The starting design is a 115-residue nanobody modelled against an RNA-binding S4 domain-containing protein from Actinomycetes.

Target sequence: MAHPGTEPVDVPIRDTAIRLGQFLKLSGLIDSGADAKAVIANGLVTVNGEVENRRGRQLQPADVVMFAGRGARVAAG

Starting design: EVQLVESGGGLVQAGESLRLSCAASGSVSRILEMGWYRQPPGKQREGVAAIIMDRILKYAESVKGRFAISKANAKNTVYLQMNSLRPEDTAVYYCKVLLRSGAYWGQGTQVTVSS

Folding the sequences together gives this model.
């Protein structure tokens, strides 16, 4: 069950898209790429309210990522 | 090489309580998730309760308000307090720990709730 605990923080990206694993690090939701790989593969991360198991999922502006009660929204640079 | 030891299961009557414990030992690194899953007779394994990144508690809807998860971090041990047990809580309960290296599962402990 996904619980939005707080409003997602807007996080600008450099390019037109970003991979989920890269975004988790960029946003500060996860400090380590190894942790990101593990939590994504095990269903702990949602994109737009749905569980995403692919670390390479491409994200675009307006996509919302949630992990451990915290959220980040992809924003255009 | 992580070993998980569950304990505390058994046979109880509806309305009673049980407390499960699970101790993780061996090469236990940063724990990303630690908690409990259960497999009712003839059904698929389902999540029950977990502690994520040592801060977020997650519960299955069917157990909210009745079960409480806690963790003794110094012992890498997680506990599941199960109150107001119902026959539908009957299942084998499995401890899970998620590390960077992957998920590790305990052998399971039987919980049987009679009416």
């Amino acid at each position: 069950m996904a619980h939005p605990g707080t409003e997602p923080v807007d996080v600008p990206i450099r390019d037109t898209a970003i991979r989920l694993g890269q975004f988790l690090k960029l946003s500060g939701l996860i400090d380590s790429g190894a942790d990101a790989k593990a939590v994504i593969a095990n269903g702990l991360v949602t994109v737009n309210g749905e569980v995403e198991n692919r670390r390479g999922r491409q994200l675009q502006p307006a996509d919302v990522v949630m992990f451990a009660g915290r959220g980040a929204r992809v924003a255009a640079g | 090489e992580v070993q998980l030891v569950e304990s505390g299961g058994g046979l109880v009557q509806a309305g009673e309580s049980l407390r499960l414990s699970c101790a993780a030992s061996g090469s236990v690194s940063r724990i990303l998730e630690m908690g409990w899953y259960r497999q009712p007779p003839g059904k698929q394994r389902e999540g029950v309760a977990a502690i994520i990144m040592d801060r977020i508690l997650k519960y299955a809807e069917s157990v909210k308000g009745r079960f409480a998860i806690s963790k003794a971090n110094a012992k890498n041990t997680v506990y599941l307090q199960m109150n107001s047990l119902r026959p539908e809580d009957t299942a084998v309960y499995y401890c899970k720990v998620l590390l960077r290296s992957g998920a590790y599962w305990g052998q399971g402990t039987q919980v049987t709730v009679s009416s």

Every structure and binding outcome here is computed, not measured. Numbering is sequential along each chain, and residues belong to the binder unless marked as the target's.

All three binding loops meet the target. In CDR1, R30 forms a salt bridge with target D35, L32 lies against target D35 and V39, and E33 touches target L44. In CDR2, I52, M53 and I56 cover target F67 and A68, while R55 sits near target R70. In CDR3, L98 rests on target N42, and R100 reaches target S32, A34 and D35. Each mutant is compared with the parent, the best design so far.

## Mutant 1

What does L98V do in CDR3?

Result: Predicted binding is weaker. Leucine rests against target N42, whereas valine leaves the binder without a reliable placement. The shorter side chain may not reach the target helix.

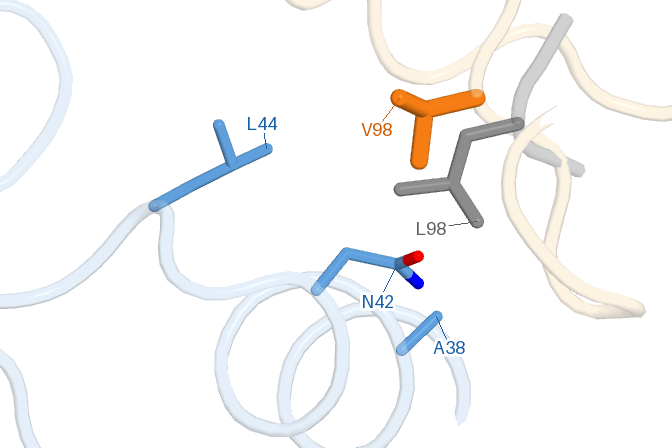
L98V near target A38, N42 and L44, with the old side chain gray, the new one orange and target residues blue. Each close-up shows one of several predicted models, with close polar atoms joined by dashes; the description keeps to bonds found in a majority of the models.

## Mutant 2

How does I56Y fare in CDR2?

Result: Computed binding goes up, and this becomes the parent. Tyrosine keeps the contact with target A68 and adds packing and a hydrogen bond to target R70. Binder R55 also loses its close approach to that like charge, which may help.

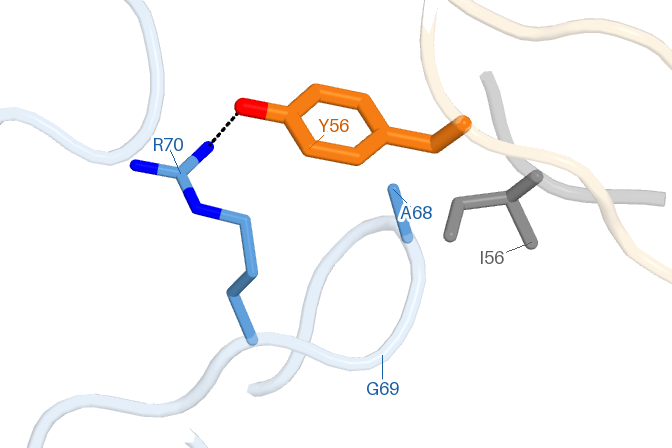
I56Y beside target A68, G69 and R70.

## Mutant 3

What follows from I52M?

Result: The swap is predicted to weaken binding. Methionine retains target F67 and A68 and also reaches target L44, so the contacts do not explain the decline.

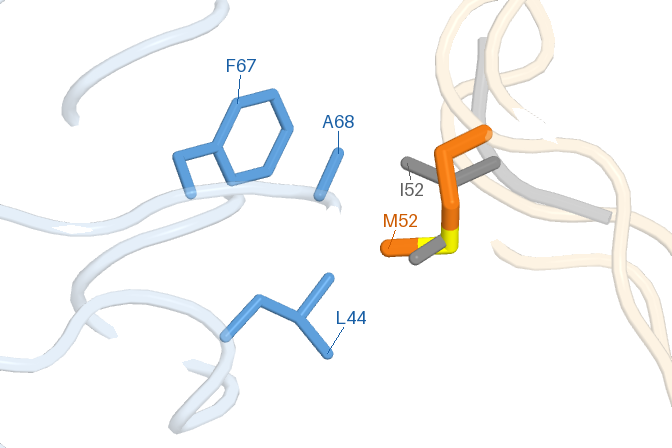
I52M beside target L44, F67 and A68.

## Mutant 4

What happens with A103Y in CDR3?

Result: Computed binding goes down. Alanine only grazes target N42, and tyrosine finds no lasting partner. The binder shifts and R100 loses target S32 and A34, suggesting that the added bulk disturbs the loop's fit.

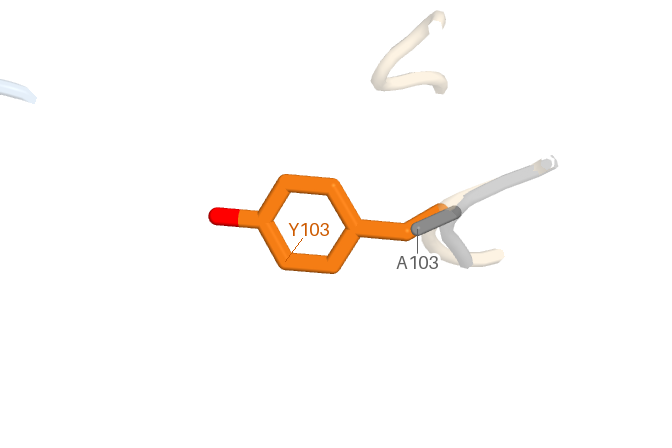
A103Y, with the old binder superimposed on the new pose.

## Mutant 5

How do E33M and Y56L fare together?

Result: This mutant is expected to be a stronger binder, and both swaps carry forward. Methionine still touches target L44, plausibly suiting that nonpolar neighbor better than glutamate does. Leucine keeps target A68 and trades target R70 for G69. Elsewhere, R30 gains a salt bridge to target D31, I52 reaches target L44, and M53 reaches target A68. Neither swap can be credited alone.

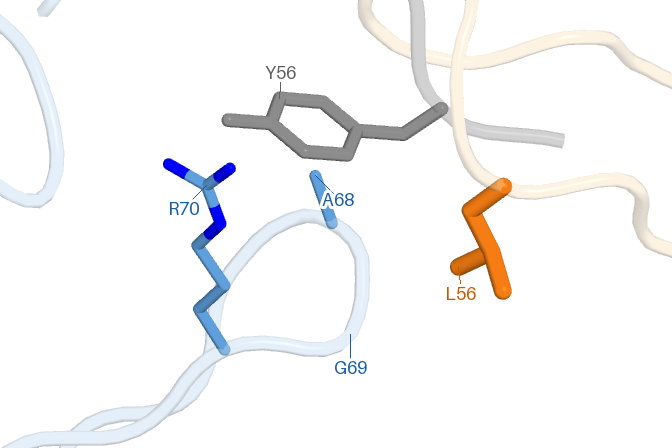
Y56L beside target A68, G69 and R70.

## Mutant 6

What is the effect of L98F?

Result: Predicted binding is much weaker. The parent's leucine nestles against target A38, V39 and N42, but phenylalanine yields no dependable binding arrangement. Its rigid ring may fit this helical surface poorly.

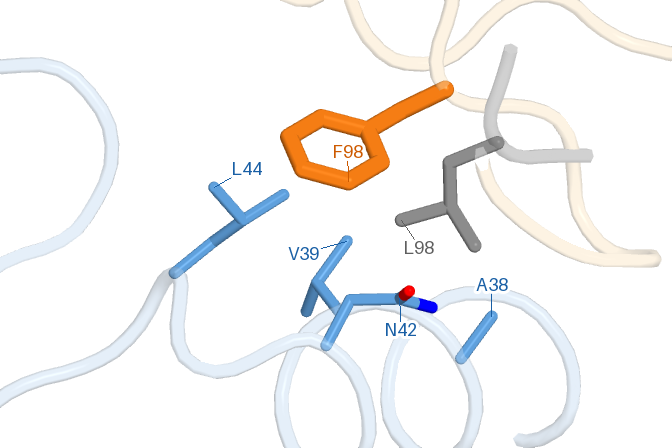
L98F near target A38, V39, N42 and L44.

## Mutant 7

What does the charge reversal R55D do?

Result: Computed binding goes down sharply. Arginine hydrogen-bonds to the backbone of target A68 and lies against target R70 despite their like charges. Aspartate holds no consistent contact, and I52 and M53 lose target A68. Reach and hydrogen bonding seem to outweigh charge matching here.

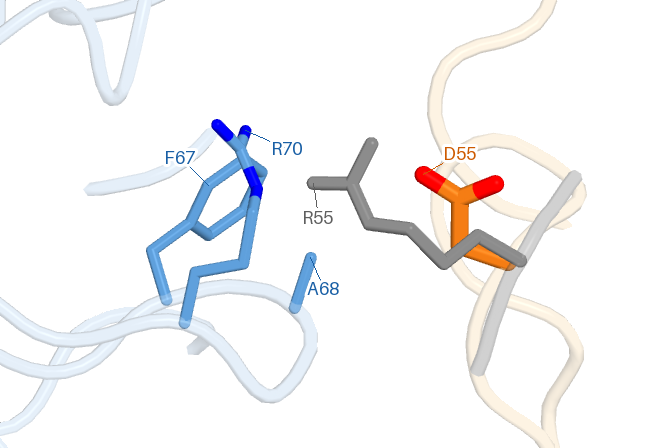
R55D near target F67, A68 and R70.

## Mutant 8

What comes of pairing R30D with I52V?

Result: The pair is computed to be strongly unfavorable. Valine preserves the contacts with target L44, F67 and A68, while position 30 loses its salt bridges to target D31 and D35. Placing an acid near acids is the likelier cause, though neither swap is isolated.

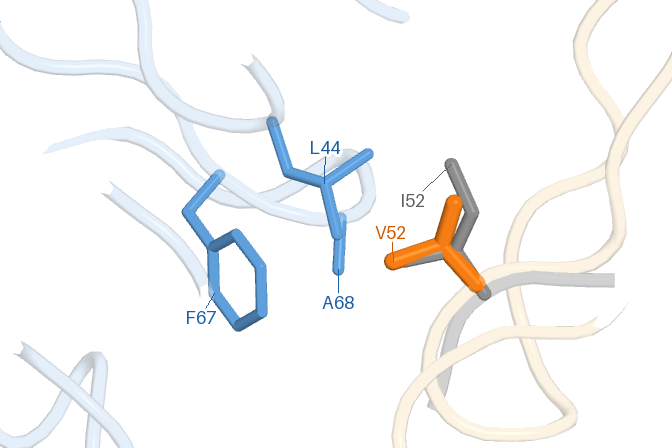
I52V beside target L44, F67 and A68.

## Mutant 9

How does R100F compare with the parent?

Result: It is expected to be a weaker binder. Phenylalanine still touches target A34 but cannot replace the salt bridge to target D35, and R30 loses its bridge to target D31. Positive charge appears useful beside this acidic patch.

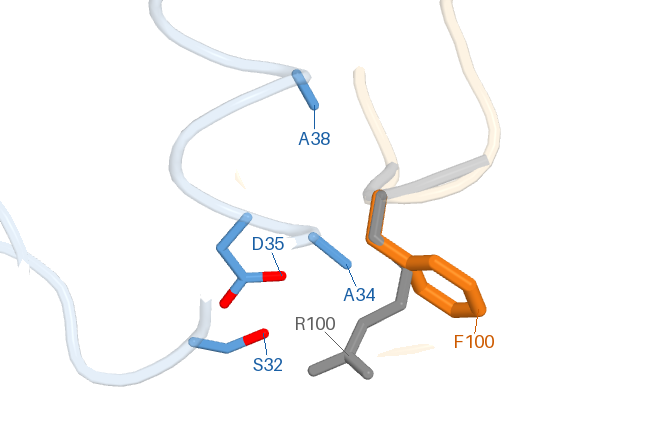
R100F near target S32, A34, D35 and A38.

## Mutant 10

What if L99F accompanies R100V?

Result: Together they are predicted to weaken binding greatly. Position 99 only brushes target A38 with either side chain, while valine gives up arginine's packing and its salt bridge to target D35. R30 also loses its bridge to target D31, and CDR2 loses contacts with target A68. Each swap's share is unresolved.

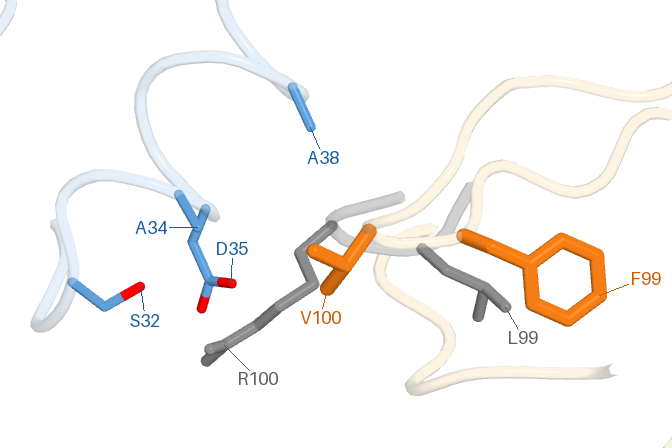
L99F and R100V near target S32, A34, D35 and A38.

## Mutant 11

What does L32H do in CDR1?

Result: Predicted binding is far weaker. Histidine keeps leucine's contacts with target D35 and V39 and adds a hydrogen bond to the aspartate. However, I52 loses target F67, and R100 no longer packs against target D35. The polar ring may unsettle the surrounding fit.

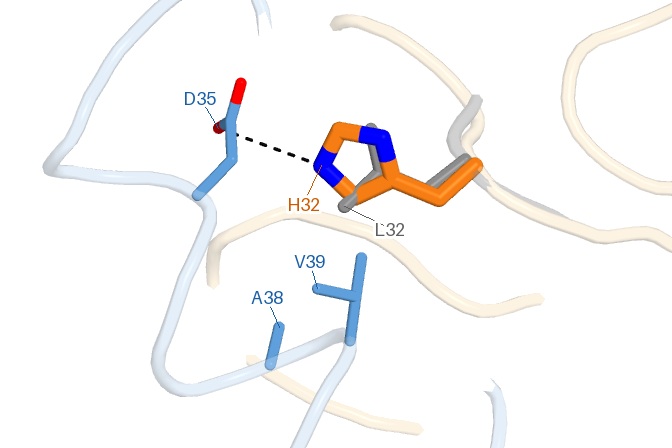
L32H beside target D35, A38 and V39.

## Mutant 12

How does the combination of L98Y and R100L fare?

Result: Computed binding goes down steeply, and no trustworthy pose emerges. The swaps replace both the leucine against target A38, V39 and N42 and an arginine paired with target D35. Either change could be responsible.

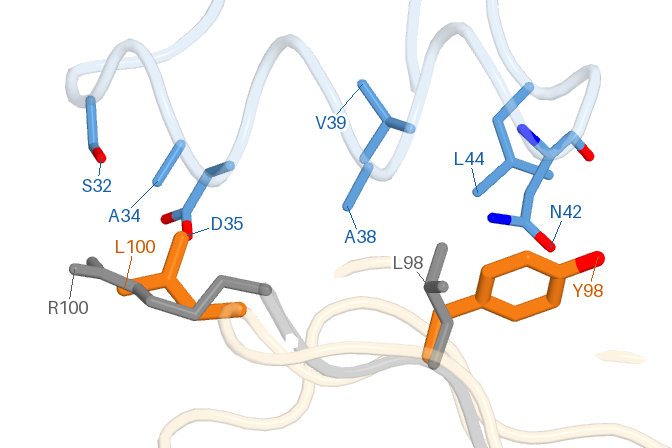
L98Y and R100L overlaid on the earlier pose, near target S32, A34, D35, A38, V39, N42 and L44.

## Mutant 13

What happens when R55E joins L98S?

Result: This is expected to be a much weaker binder. It cannot be placed with confidence, so its contacts are unknown. Glutamate cannot donate arginine's hydrogen bond to target A68, and serine offers the target helix little nonpolar surface, so both may contribute.

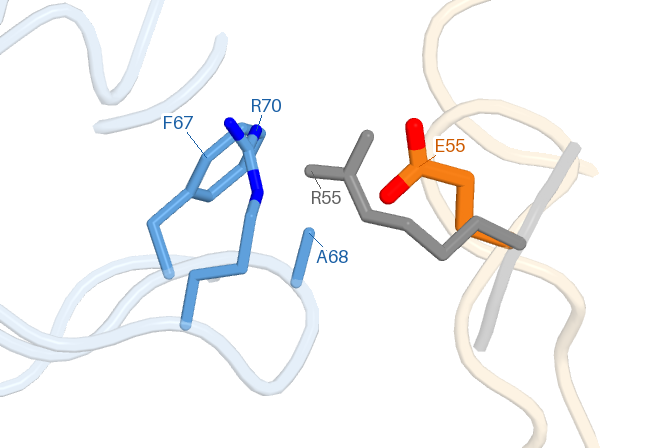
R55E, from the double mutant, near target F67, A68 and R70.

## Mutant 14

What does R55E do alone?

Result: It is computed to be highly unfavorable even without L98S. Glutamate merely skims target A68 and R70, losing the backbone hydrogen bond and forming no salt bridge. As with aspartate, a nearby opposite charge does not guarantee a pairing.

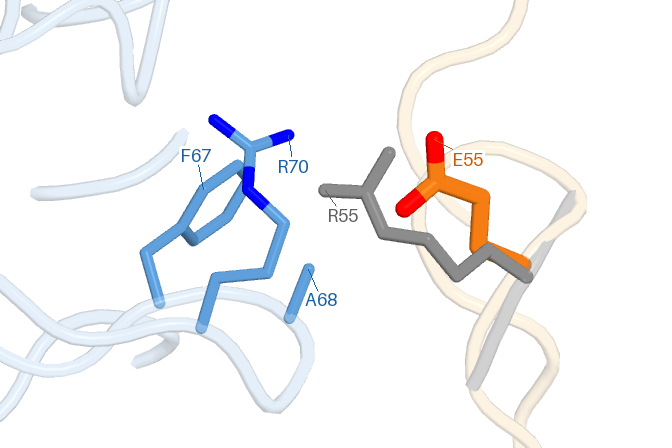
R55E near target F67, A68 and R70.

## Mutant 15

What is the effect of M53Y in CDR2?

Result: The swap is predicted to strengthen binding and is carried forward. Methionine touches target F67 and A68. Tyrosine keeps the former and extends to target I30, D31 and D35, hydrogen-bonding to the target's D31 backbone and to its D35. A ring tipped with a hydroxyl seems to suit this boundary between nonpolar and acidic surfaces, outweighing losses elsewhere that include R55's backbone hydrogen bond.

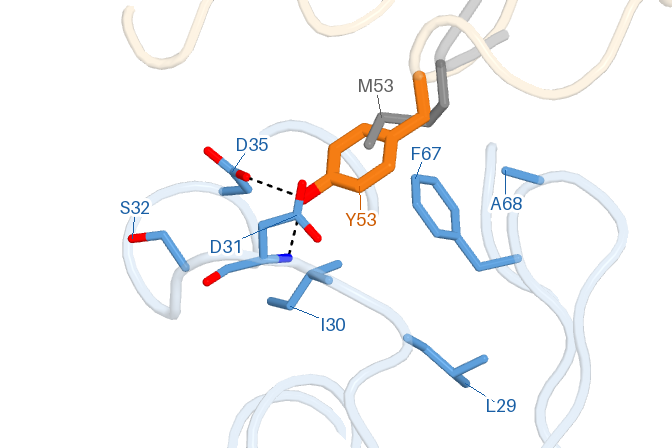
M53Y among target L29, I30, D31, S32, D35, F67 and A68.

## Mutant 16

How does L98W fare?

Result: Predicted binding is much weaker. Tryptophan keeps target N42 but loses target A38, and I52 comes away from target L44 and F67. New polar contacts from R55 to target L29 and D31 do not compensate, suggesting that the large ring disrupts the packing.

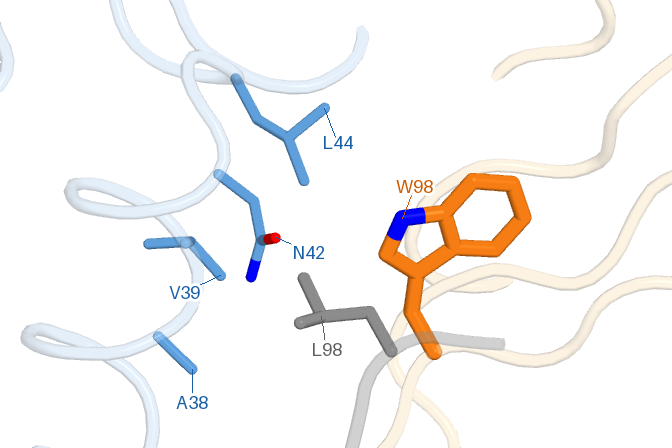
L98W near target A38, V39, N42 and L44.

## Mutant 17

What follows from Y53S?

Result: Computed binding goes down greatly. Serine retains only target F67, losing the packing and hydrogen bonds around target D31 and D35. The hydroxyl apparently needs the ring's reach and surface.

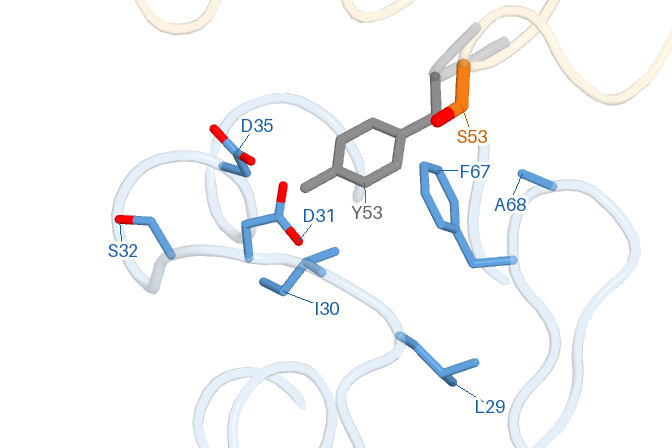
Y53S among target L29, I30, D31, S32, D35, F67 and A68.

## Mutant 18

What do R30N and I52M do together?

Result: They are computed to be strongly unfavorable. Asparagine loses the salt bridges to target D31 and D35, and methionine loses target L44. I52M alone lowers predicted binding in an earlier parent, so the missing charge may not be the whole cause.

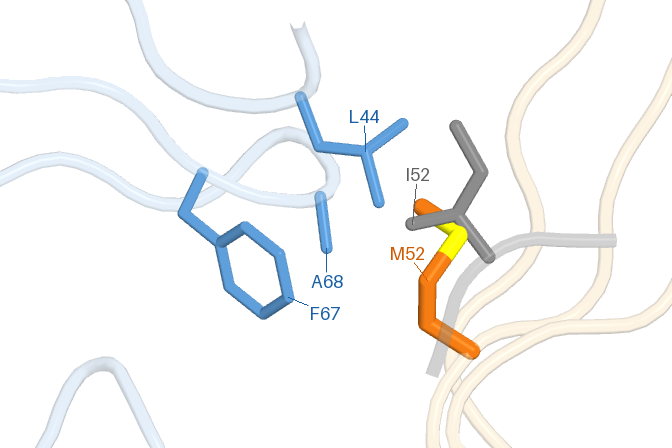
I52M beside target L44, F67 and A68.

## What the predictions favor

The best design is mutant 15, which carries E33M, M53Y and I56L relative to the start. It is expected to be a far stronger binder, and its interface is modelled with confidence.

Final design: EVQLVESGGGLVQAGESLRLSCAASGSVSRILMMGWYRQPPGKQREGVAAIIYDRLLKYAESVKGRFAISKANAKNTVYLQMNSLRPEDTAVYYCKVLLRSGAYWGQGTQVTVSS

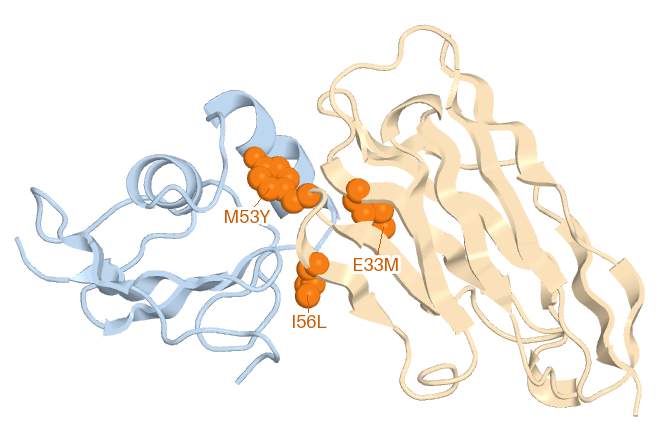
The final complex, with the target pale blue, the binder pale orange and side chains that differ from the start as orange spheres.

At the target's acidic D31 and D35, the predictions favor arginines at binder positions 30 and 100, plus a tyrosine at 53 that both packs and hydrogen-bonds. Across the target's helix and its nonpolar L44, F67 and A68, they favor medium-sized aliphatic side chains: binder L32, I52 and L98. Methionine at 33 and leucine at 56 are supported only as a pair. Position 55 prefers arginine to either acid, despite neighboring target R70.

The predictions argue against removing those arginines, shrinking L98 or making it aromatic, and placing histidine at 32, methionine at 52, serine at 53 or tyrosine at 103.